The target is an SRPBCC domain-containing protein from Pelagibacterium. Its binding site here spans one face of a helix, neighbouring strands and several loops.

Target sequence: MTSNAIAHATITLDRTYPVAPARLFHALSDTEARMRWGAPNDEALEFENADFRVGGLEISRCGPRGNLMFRVETRYLAIAQDRHIVFSEMVSGTEGQLSASLISFELTAQGAATRLDVTAQVASFAGEDMVRGNRNGLTAALRNLEREFTGADAEGATAQ

Starting minibinder, 65 residues: QTREELLENLEEFMRRQEKKFREIMEAYESGEIDAEEFRKDLRNLFFMMEQYLASFLSAYLKADQ

The two are predicted to dock like this:
Amino acid sequence: MTSNAIAHATITLDRTYPVAPARLFHALSDTEARMRWGAPNDEALEFENADFRVGGLEISRCGPRGNLMFRVETRYLAIAQDRHIVFSEMVSGTEGQLSASLISFELTAQGAATRLDVTAQVASFAGEDMVRGNRNGLTAALRNLEREFTGADAEGATAQ
Amino acid sequence: QTREELLENLEEFMRRQEKKFREIMEAYESGEIDAEEFRKDLRNLFFMMEQYLASFLSAYLKADQ
């Protein structure tokens, strides 16, 4: 097995949140919300720039507090208000590129709640470890996203 | 960042990795995850530590300049 081969994977995750599609969509698109939920509790996510529009390019850094060791480049490819967001994501570490991915978020209303389906098609330049890193990061982010709606359920959903 | 701050951050990071290691061990020993998942979780933990070390060394060595 060689580290030169690209490792490919399709990661699928889903989770249901107790809010209407518009509230979930806002949490997925708003920069301040994304900084709150987009990293595990012991890590941080900071944006050098944010540009949430089709064709927009965003640059962020993430990792443990005091060492945001990953650089993330995101380009938005499709945005349908309250329904889906599709984007590319390139992740780099200090020593070079680690992965490139195509990621989709799909929102489906389920009564008063909304189901989020996440699909990430990953090309890893750092073997299966980075594929697992992508899965772990997405899983933690989706878990953290639930906290955006706790204690701010009905009021947060109507705060416009 | 000073070298002292970088070392403090490294110490905190290592404490968090030790906690994650114990959590993975407990999940395997309790049967929550199987051997395949255990191997993958441990490999990912060390991969993250490797990425941290590379970044730490870059910053630490530059802090002396």
């Amino acid at each position: 097995m060689t580290s030169n081969a690209i490792a490919h994977a399709t990661i699928t995750l889903d989770r249901t949140y107790p809010v209407a599609p518009a509230r979930l969509f806002h949490a997925l698109s708003d920069t301040e919300a994304r900084m709150r939920w987009g990293a595990p509790n012991d890590e941080a996510l900071e944006f050098e720039n944010a540009d949430f529009r089709v064709g927009g390019l965003e640059i962020s850094r993430c990792g443990p507090r005091g060492n945001l060791m990953f650089r993330v480049e995101t380009r938005y490819l499709a945005i349908a208000q309250d329904r889906h967001i599709v984007f590319s994501e390139m992740v780099s570490g200090t020593e070079g590129q680690l992965s490139a991915s195509l990621i989709s978020f799909e929102l489906t209303a389920q009564g008063a709640a909304t189901r989020l389906d996440v699909t990430a098609q990953v090309a890893s330049f750092a073997g299966e470890d980075m594929v697992r890193g992508n899965r772990n990061g997405l899983t933690a982010a989706l878990r953290n996203l639930e906290r955006e709606f706790t204690g701010a359920d009905a009021e947060g959903a109507t705060a416009q | 960042q000073t070298r002292e701050e970088l070392l403090e951050n490294l110490e905190e990071f290592m404490r968090r990795q030790e906690k994650k290691f114990r959590e993975i061990m407990e999940a395997y020993e309790s049967g929550e995850i199987d051997a395949e998942e255990f191997r993958k979780d441990l490999r990912n933990l060390f991969f993250m530590m490797e990425q941290y070390l590379a970044s730490f060394l870059s910053a630490y060595l530059k802090a002396d300049q």

On the target, the helix supplies D129, M130, R132, G133 and N136, the strands supply P64, F70, G93 and L98, and the loops supply D42, G66, N67, M69, T94, E95 and A126. The binder lays its second helix across this surface, from E37 to S55, while F13, R16 and K20 reach in from its first helix. All structures and outcomes here are computed, so statements about binding describe the quality of a predicted interface and have not been tested by experiment. Each design is compared with its parent, the best design up to that point, and mutated positions always belong to the binder.

Changing S to T at position 55 is predicted to impair binding. The serine hydrogen-bonds to target N67 and rests against M69. Threonine touches both but forms its hydrogen bond with target T94, and the binder's A54 loses contact with target E95. The added methyl group may shift how this end of the helix sits between the loops. The parent keeps its serine.

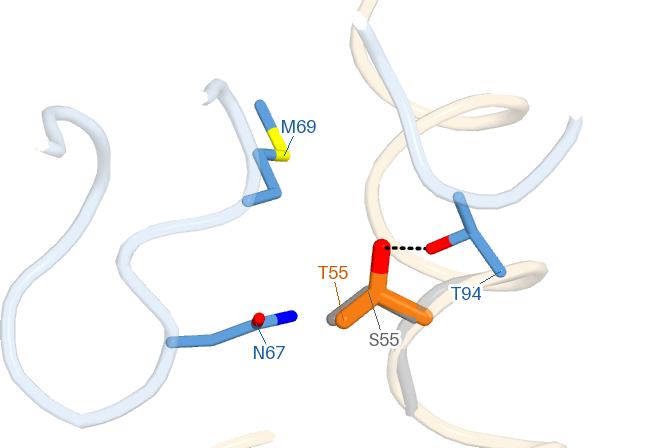
S to T at position 55, with the old side chain in gray, the new one in orange and target N67, M69 and T94 in blue. Only one of the repeated predictions is pictured each time, with dashes for its possible hydrogen bonds; the text goes by what most predictions agree on, which may be fewer bonds.

The mutation F to Y at position 13 is predicted to improve binding. Both rings lie against target P64, a common pairing of an aromatic side chain with proline. Since the contacts are the same, they do not explain what the hydroxyl adds. This design becomes the parent, and Y13 is carried forward.

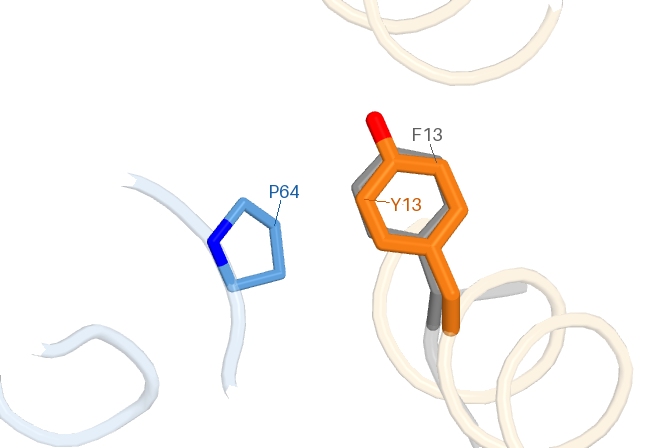
F to Y at position 13, beside target P64.

With F to M at position 47, binding is predicted to be impaired. Phenylalanine covers target A126, D129 and M130, whereas methionine reaches only D129 and M130. Although still hydrophobic, a thin, flexible chain probably fills this patch less well than a broad ring. F47 stays.

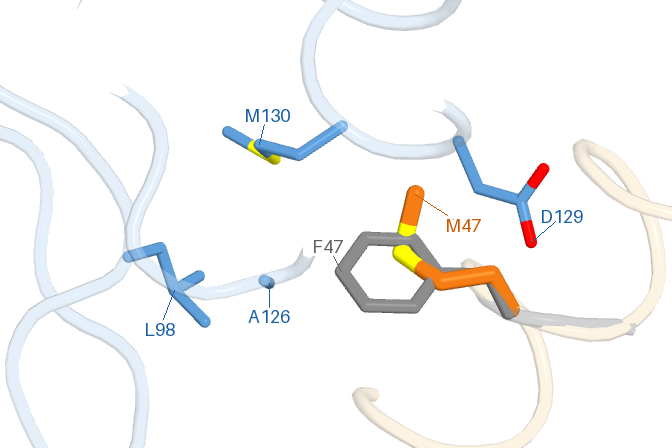
F to M at position 47, with target L98, A126, D129 and M130.

A design combining K to E at position 40 with R to I at position 43 is predicted to impair binding. Glutamate stays against target R132 and removes the lysine's like charge from beside it, which looks attractive on paper. Isoleucine, however, gives up the arginine's salt bridge to target D129 and only grazes the surface. The binder also loses the salt bridge from D41 to target R132 and the hydrogen bond from N44 to the backbone of target D129. Disruption of this polar network may outweigh any relief of repulsion, though the two mutations cannot be judged separately. Neither is kept.

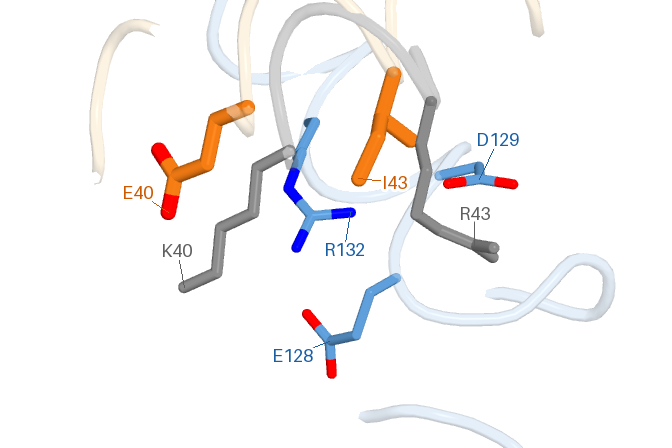
K to E at position 40 and R to I at position 43, near target E128, D129 and R132.

Pairing R to L at position 16 with S to N at position 55 leaves predicted binding about the same. Leucine still touches target D42 and no longer places a positive charge near target R65. Asparagine keeps the hydrogen bond to target N67, which threonine lost, and adds hydrogen bonding to T94. The extra polar contacts bring no net gain in this pair, and the parent is unchanged.

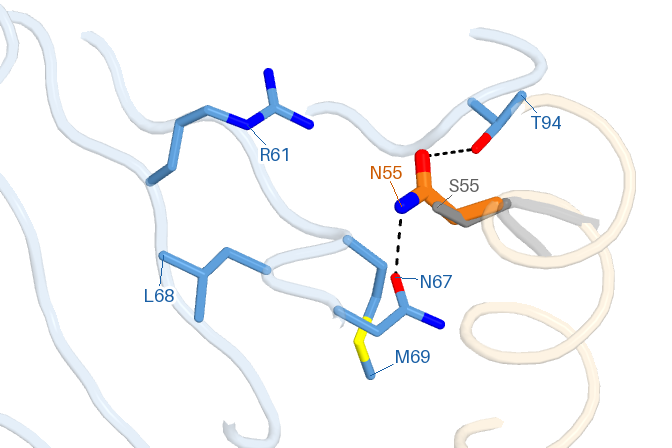
S to N at position 55, among target R61, N67, L68, M69 and T94.

Together, Q to N at position 51 and Y to W at position 52 are predicted to impair binding severely. Glutamine spans target M69, F70 and L98, but the shorter asparagine reaches only F70. Tryptophan retains the tyrosine's contacts with target P64, N67 and M69 and adds a hydrogen bond to the N67 backbone. Further along the binder, R43 loses its packing against target D129, and N44 its hydrogen bond to that residue. Lost reach at 51, a bulkier ring displacing the helix, or both could be responsible. The pair is dropped.

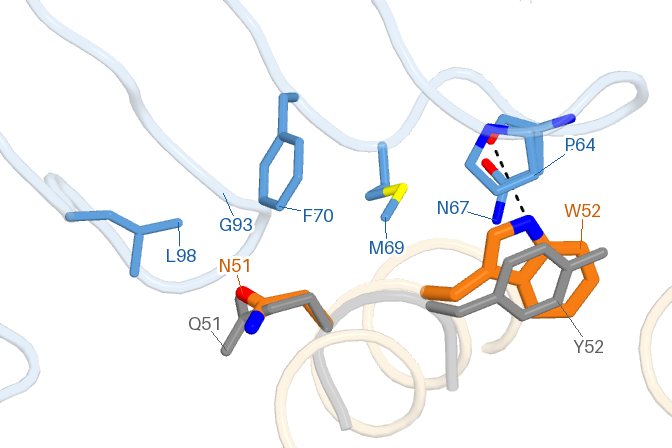
Q to N at position 51 and Y to W at position 52, with target P64, N67, M69, F70 and L98.

The next design carries F to I at position 47 and Q to D at position 51, and is predicted to impair binding greatly. In the parent, these residues cover target A126, D129, M130, M69, F70 and L98. The variant cannot be placed on the target with confidence, so its contacts are unknown. Removing a ring while bringing a short, charged side chain to a largely hydrophobic surface is a plausible cause. The parent stands.

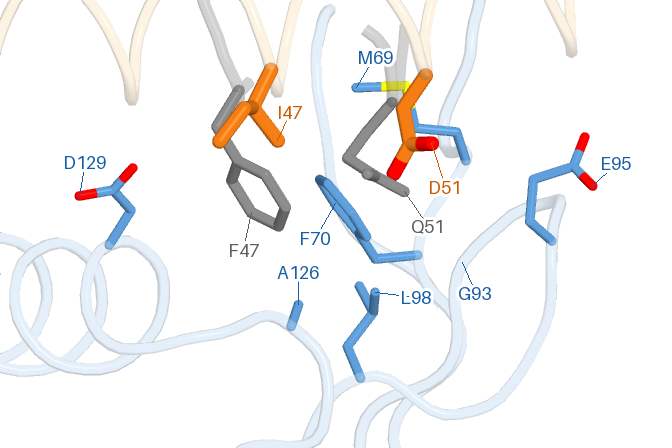
F to I at position 47 and Q to D at position 51, with target M69, F70, L98, A126 and D129.

Mutating R to H at position 16 along with Y to I at position 52 is predicted to impair binding sharply. Histidine keeps the contact with target D42. Isoleucine still meets target P64 and M69 and keeps the backbone hydrogen bond to N67, but its side chain now lies against F70 instead of N67. Next door, the binder's Q51 comes away from target M69 and L98. The changes cluster around position 52, which suggests, without isolating it, that the missing ring is the problem. Both mutations are discarded.

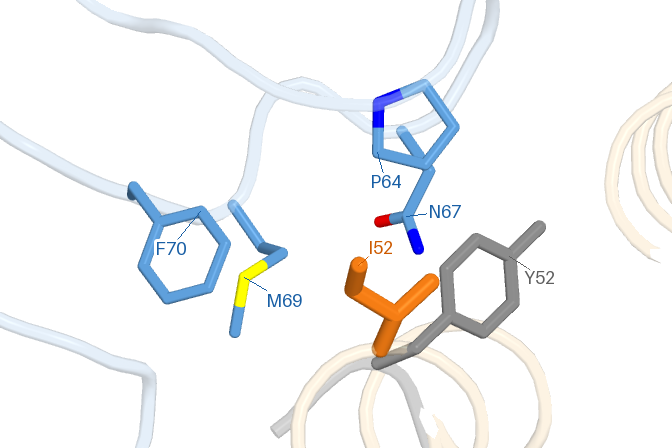
Y to I at position 52, with target P64, N67, M69 and F70.

On its own, F to K at position 47 is predicted to impair binding by a wide margin. Lysine only brushes target A126 and leaves the D129 and M130 surface that the ring covered. Contacts shift elsewhere too: the binder's K40 gains a salt bridge to target E128, and its E37 and D41 settle against target R132, while N44 parts from R132 and S55 from target M69. A charged side chain appears poorly suited to this patch, and the new peripheral contacts do not compensate. F47 is retained.

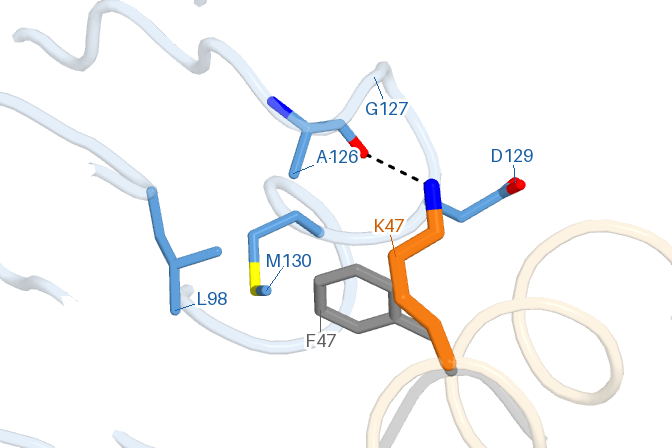
F to K at position 47, with target L98, A126, G127, D129 and M130.

Substituting K to W at position 40 makes little difference to predicted binding. Tryptophan lies against target E128 as well as R132 and removes the like charge. Meanwhile, the binder's D41 loses its salt bridge to target R132, and R43 and N44 each lose a contact with target D129. The gains and losses may roughly cancel, and the mutation is not adopted.

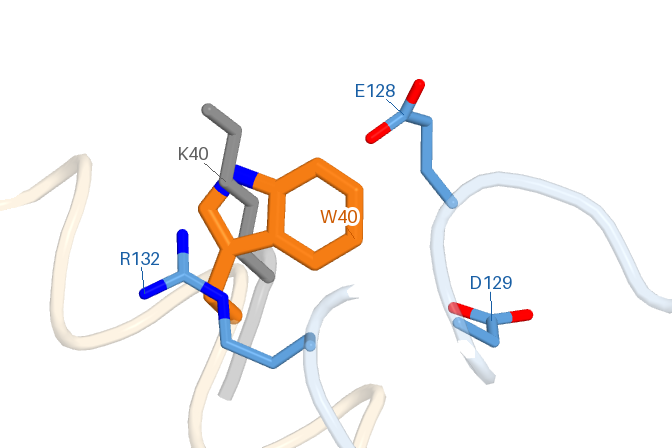
K to W at position 40, beside target E128, D129 and R132.

Introducing N to E at position 44 and F to D at position 47 is predicted to impair binding drastically. The parent's N44 hydrogen-bonds to target N136 and the D129 backbone, next to the patch under F47. No reliable arrangement of the complex emerges for the variant. Two new carboxylates near target D129 could be repelled, and the hydrophobic ring is gone as well. Neither mutation goes forward.

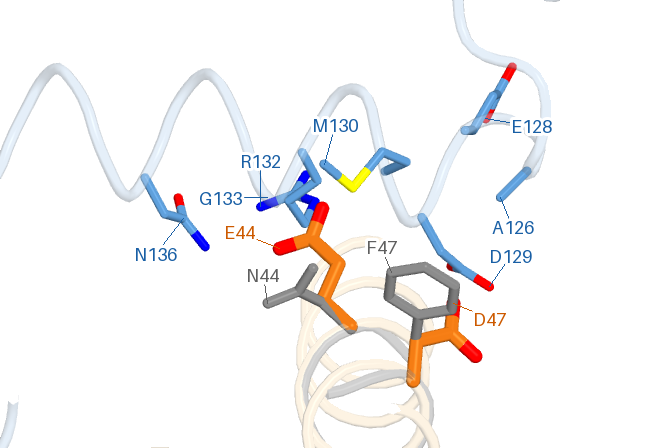
N to E at position 44 and F to D at position 47, with target A126, D129, M130, R132 and N136.

After R to K at position 16, predicted binding is essentially unchanged. Lysine touches target D42 as arginine does, without the close approach to target R65, and the binder's Q51 loses contact with target M69. Position 16 does not seem to need arginine specifically, but the parent keeps it.

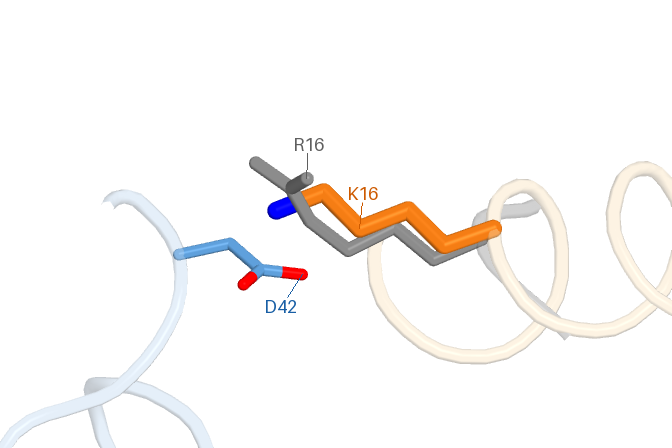
R to K at position 16, next to target D42.

Combining N to V at position 44 with A to L at position 54 is predicted to improve binding. Valine remains against target R132 while giving up the hydrogen bonds to N136 and the D129 backbone. Leucine touches target E95, as alanine does, with more nonpolar surface to offer. The asparagine's hydrogen bonds may scarcely repay the cost of shedding water, or leucine may fit better along the glutamate's carbon chain. Neither mutation can be credited alone, and both join Y13 in the new parent.

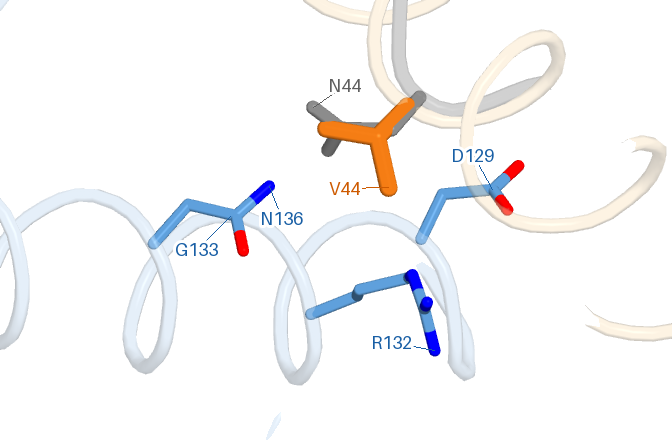
N to V at position 44, with target D129, R132, G133 and N136.

A design with L to D at position 6 and Q to E at position 51 is predicted to bind about as well as this parent. Leucine 6 has no consistent contact with the target, and aspartate just skims target G66. Glutamate at 51 keeps target F70 and L98 but lets go of M69. Having the same length as glutamine may be what lets it fit. The parent remains as it is.

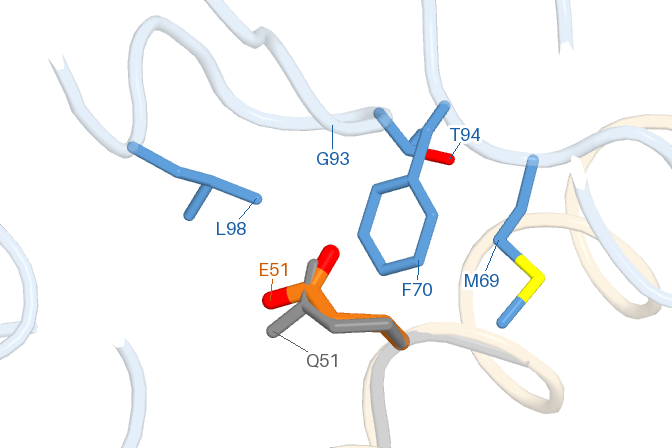
Q to E at position 51, with target M69, F70, G93, T94 and L98.

Changing V to M at position 44 and Y to F at position 52 is predicted to impair binding. Methionine extends beyond target R132 to touch D129 and G133, and phenylalanine preserves the tyrosine's contacts with target P64, N67 and M69. No lost contact accounts for the result. The cost could lie in accommodating a longer, flexible chain or in removing the hydroxyl. V44 and Y52 stay.

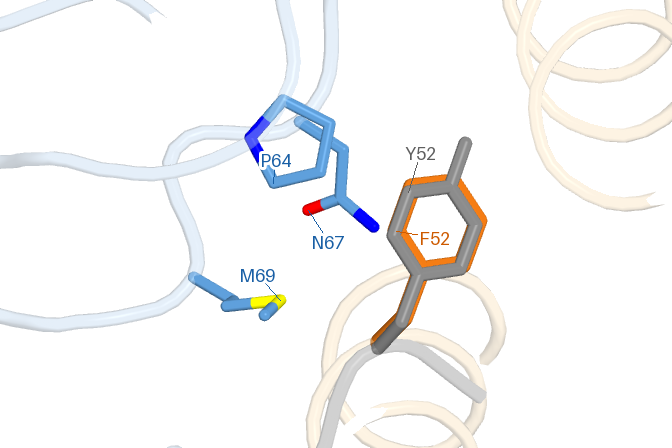
Y to F at position 52, with target P64, N67 and M69.

The mutations R to K at position 15 and F to M at position 38 have no appreciable effect on predicted binding. Neither position makes lasting contact with the target before or after, which is consistent with the outcome. They are not carried forward.

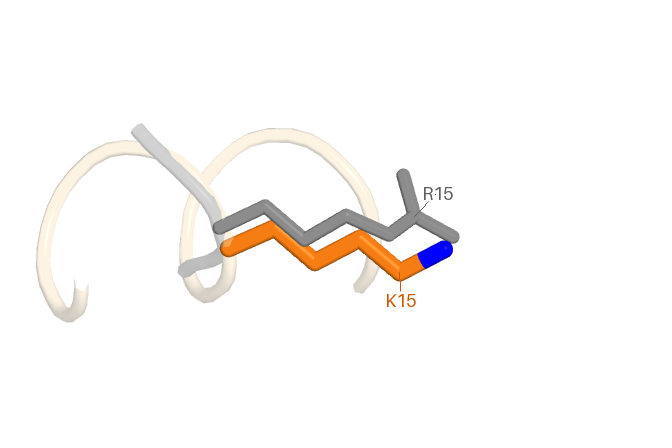
R to K at position 15, with no target residue near enough to be drawn.

When K to A at position 40 accompanies Y to V at position 52, binding is predicted to be heavily impaired. Alanine still touches target R132. Valine keeps only target P64, losing the packing with N67 and M69 and the backbone hydrogen bond to N67. The binder's Q51 also separates from target M69 and L98, and its Q1 loses a hydrogen bond to the backbone of target G66. The resemblance to the design with isoleucine at 52 suggests that a smaller, branched side chain cannot stand in for the ring, although each came with a second mutation. The parent is kept.

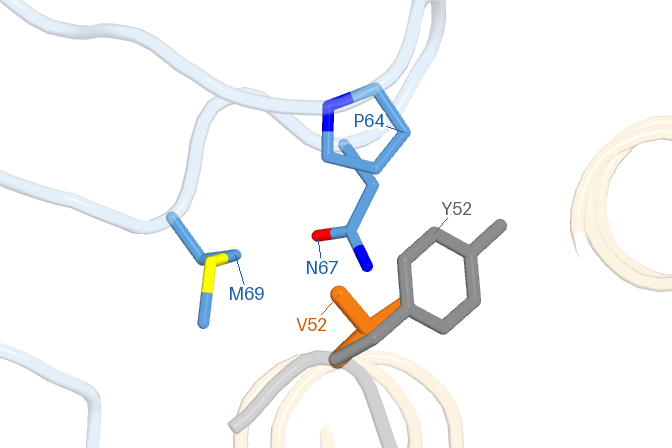
Y to V at position 52, beside target P64, N67 and M69.

Made alone, Q to E at position 51 leaves predicted binding level with the parent. Glutamate again holds target F70 and L98 and loses M69. A negative charge is therefore tolerated here, which hints that short reach is the likelier drawback of asparagine and aspartate in the earlier pairs. Q51 remains.

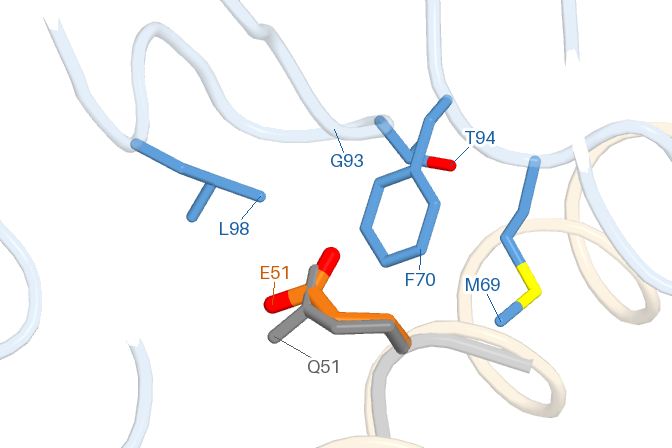
Q to E at position 51, surrounded by target M69, F70, G93, T94 and L98.

Making Y to M at position 13 together with L to I at position 54 is predicted to impair binding. Methionine does not maintain the ring's contact with target P64. Isoleucine keeps target E95 and adds T94, though its branching near the backbone generally suits a helix less well than leucine. The loss at P64 is a plausible cause, but either mutation could contribute, and both are set aside.

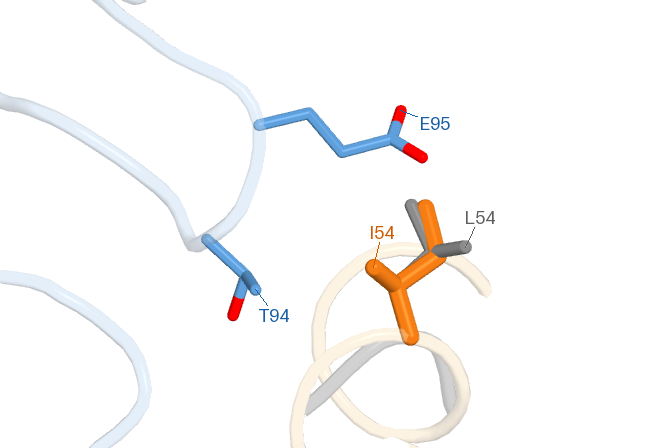
L to I at position 54, with target T94 and E95.

The best design overall carries F to Y at position 13, N to V at position 44 and A to L at position 54. It is predicted to bind far better than the starting design, and its interface is modelled with confidence.

Final sequence: QTREELLENLEEYMRRQEKKFREIMEAYESGEIDAEEFRKDLRVLFFMMEQYLLSFLSAYLKADQ

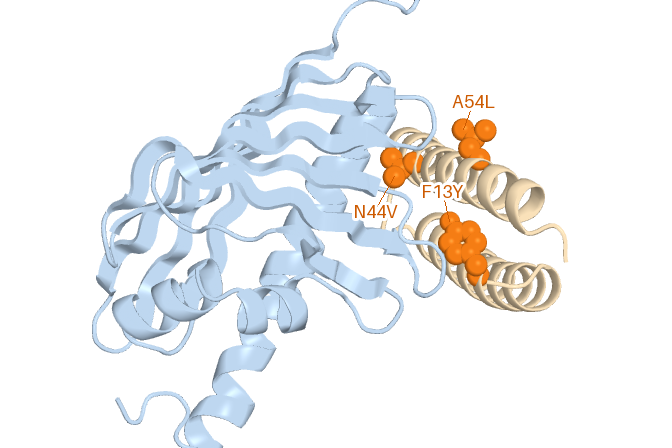
The whole final complex, with the target in pale blue, the binder in pale orange and the side chains that differ from the start as orange spheres.

Against this target, the predictions favor a helix anchored by binder positions 47, 51 and 52. Position 47 does best with phenylalanine, which in the final design covers target L98, A126, D129 and M130. Position 51 takes glutamine or glutamate, long enough to reach target F70 and L98, with the binder's M48 also resting on F70. Position 52 favors tyrosine against target P64, N67 and M69, though every alternative there comes paired with another mutation. A second tyrosine, at binder position 13, meets P64 from the first helix.

Around that core, the predictions favor valine at 44 together with leucine at 54, and a small polar residue at 55 that keeps the hydrogen bond to target N67. The best design also retains salt bridges from binder D41 to target R132, from R43 to target D129, and from R16 and K20 to target D42, although positions 16 and 40 accept some variation. The changes to avoid are replacing the ring at 47, especially with a charge, and probably also shortening 51, putting a small branched residue at 52 or removing the arginine at 43. Extra hydrogen bonds or contacts are not, by themselves, a reliable sign of better predicted binding.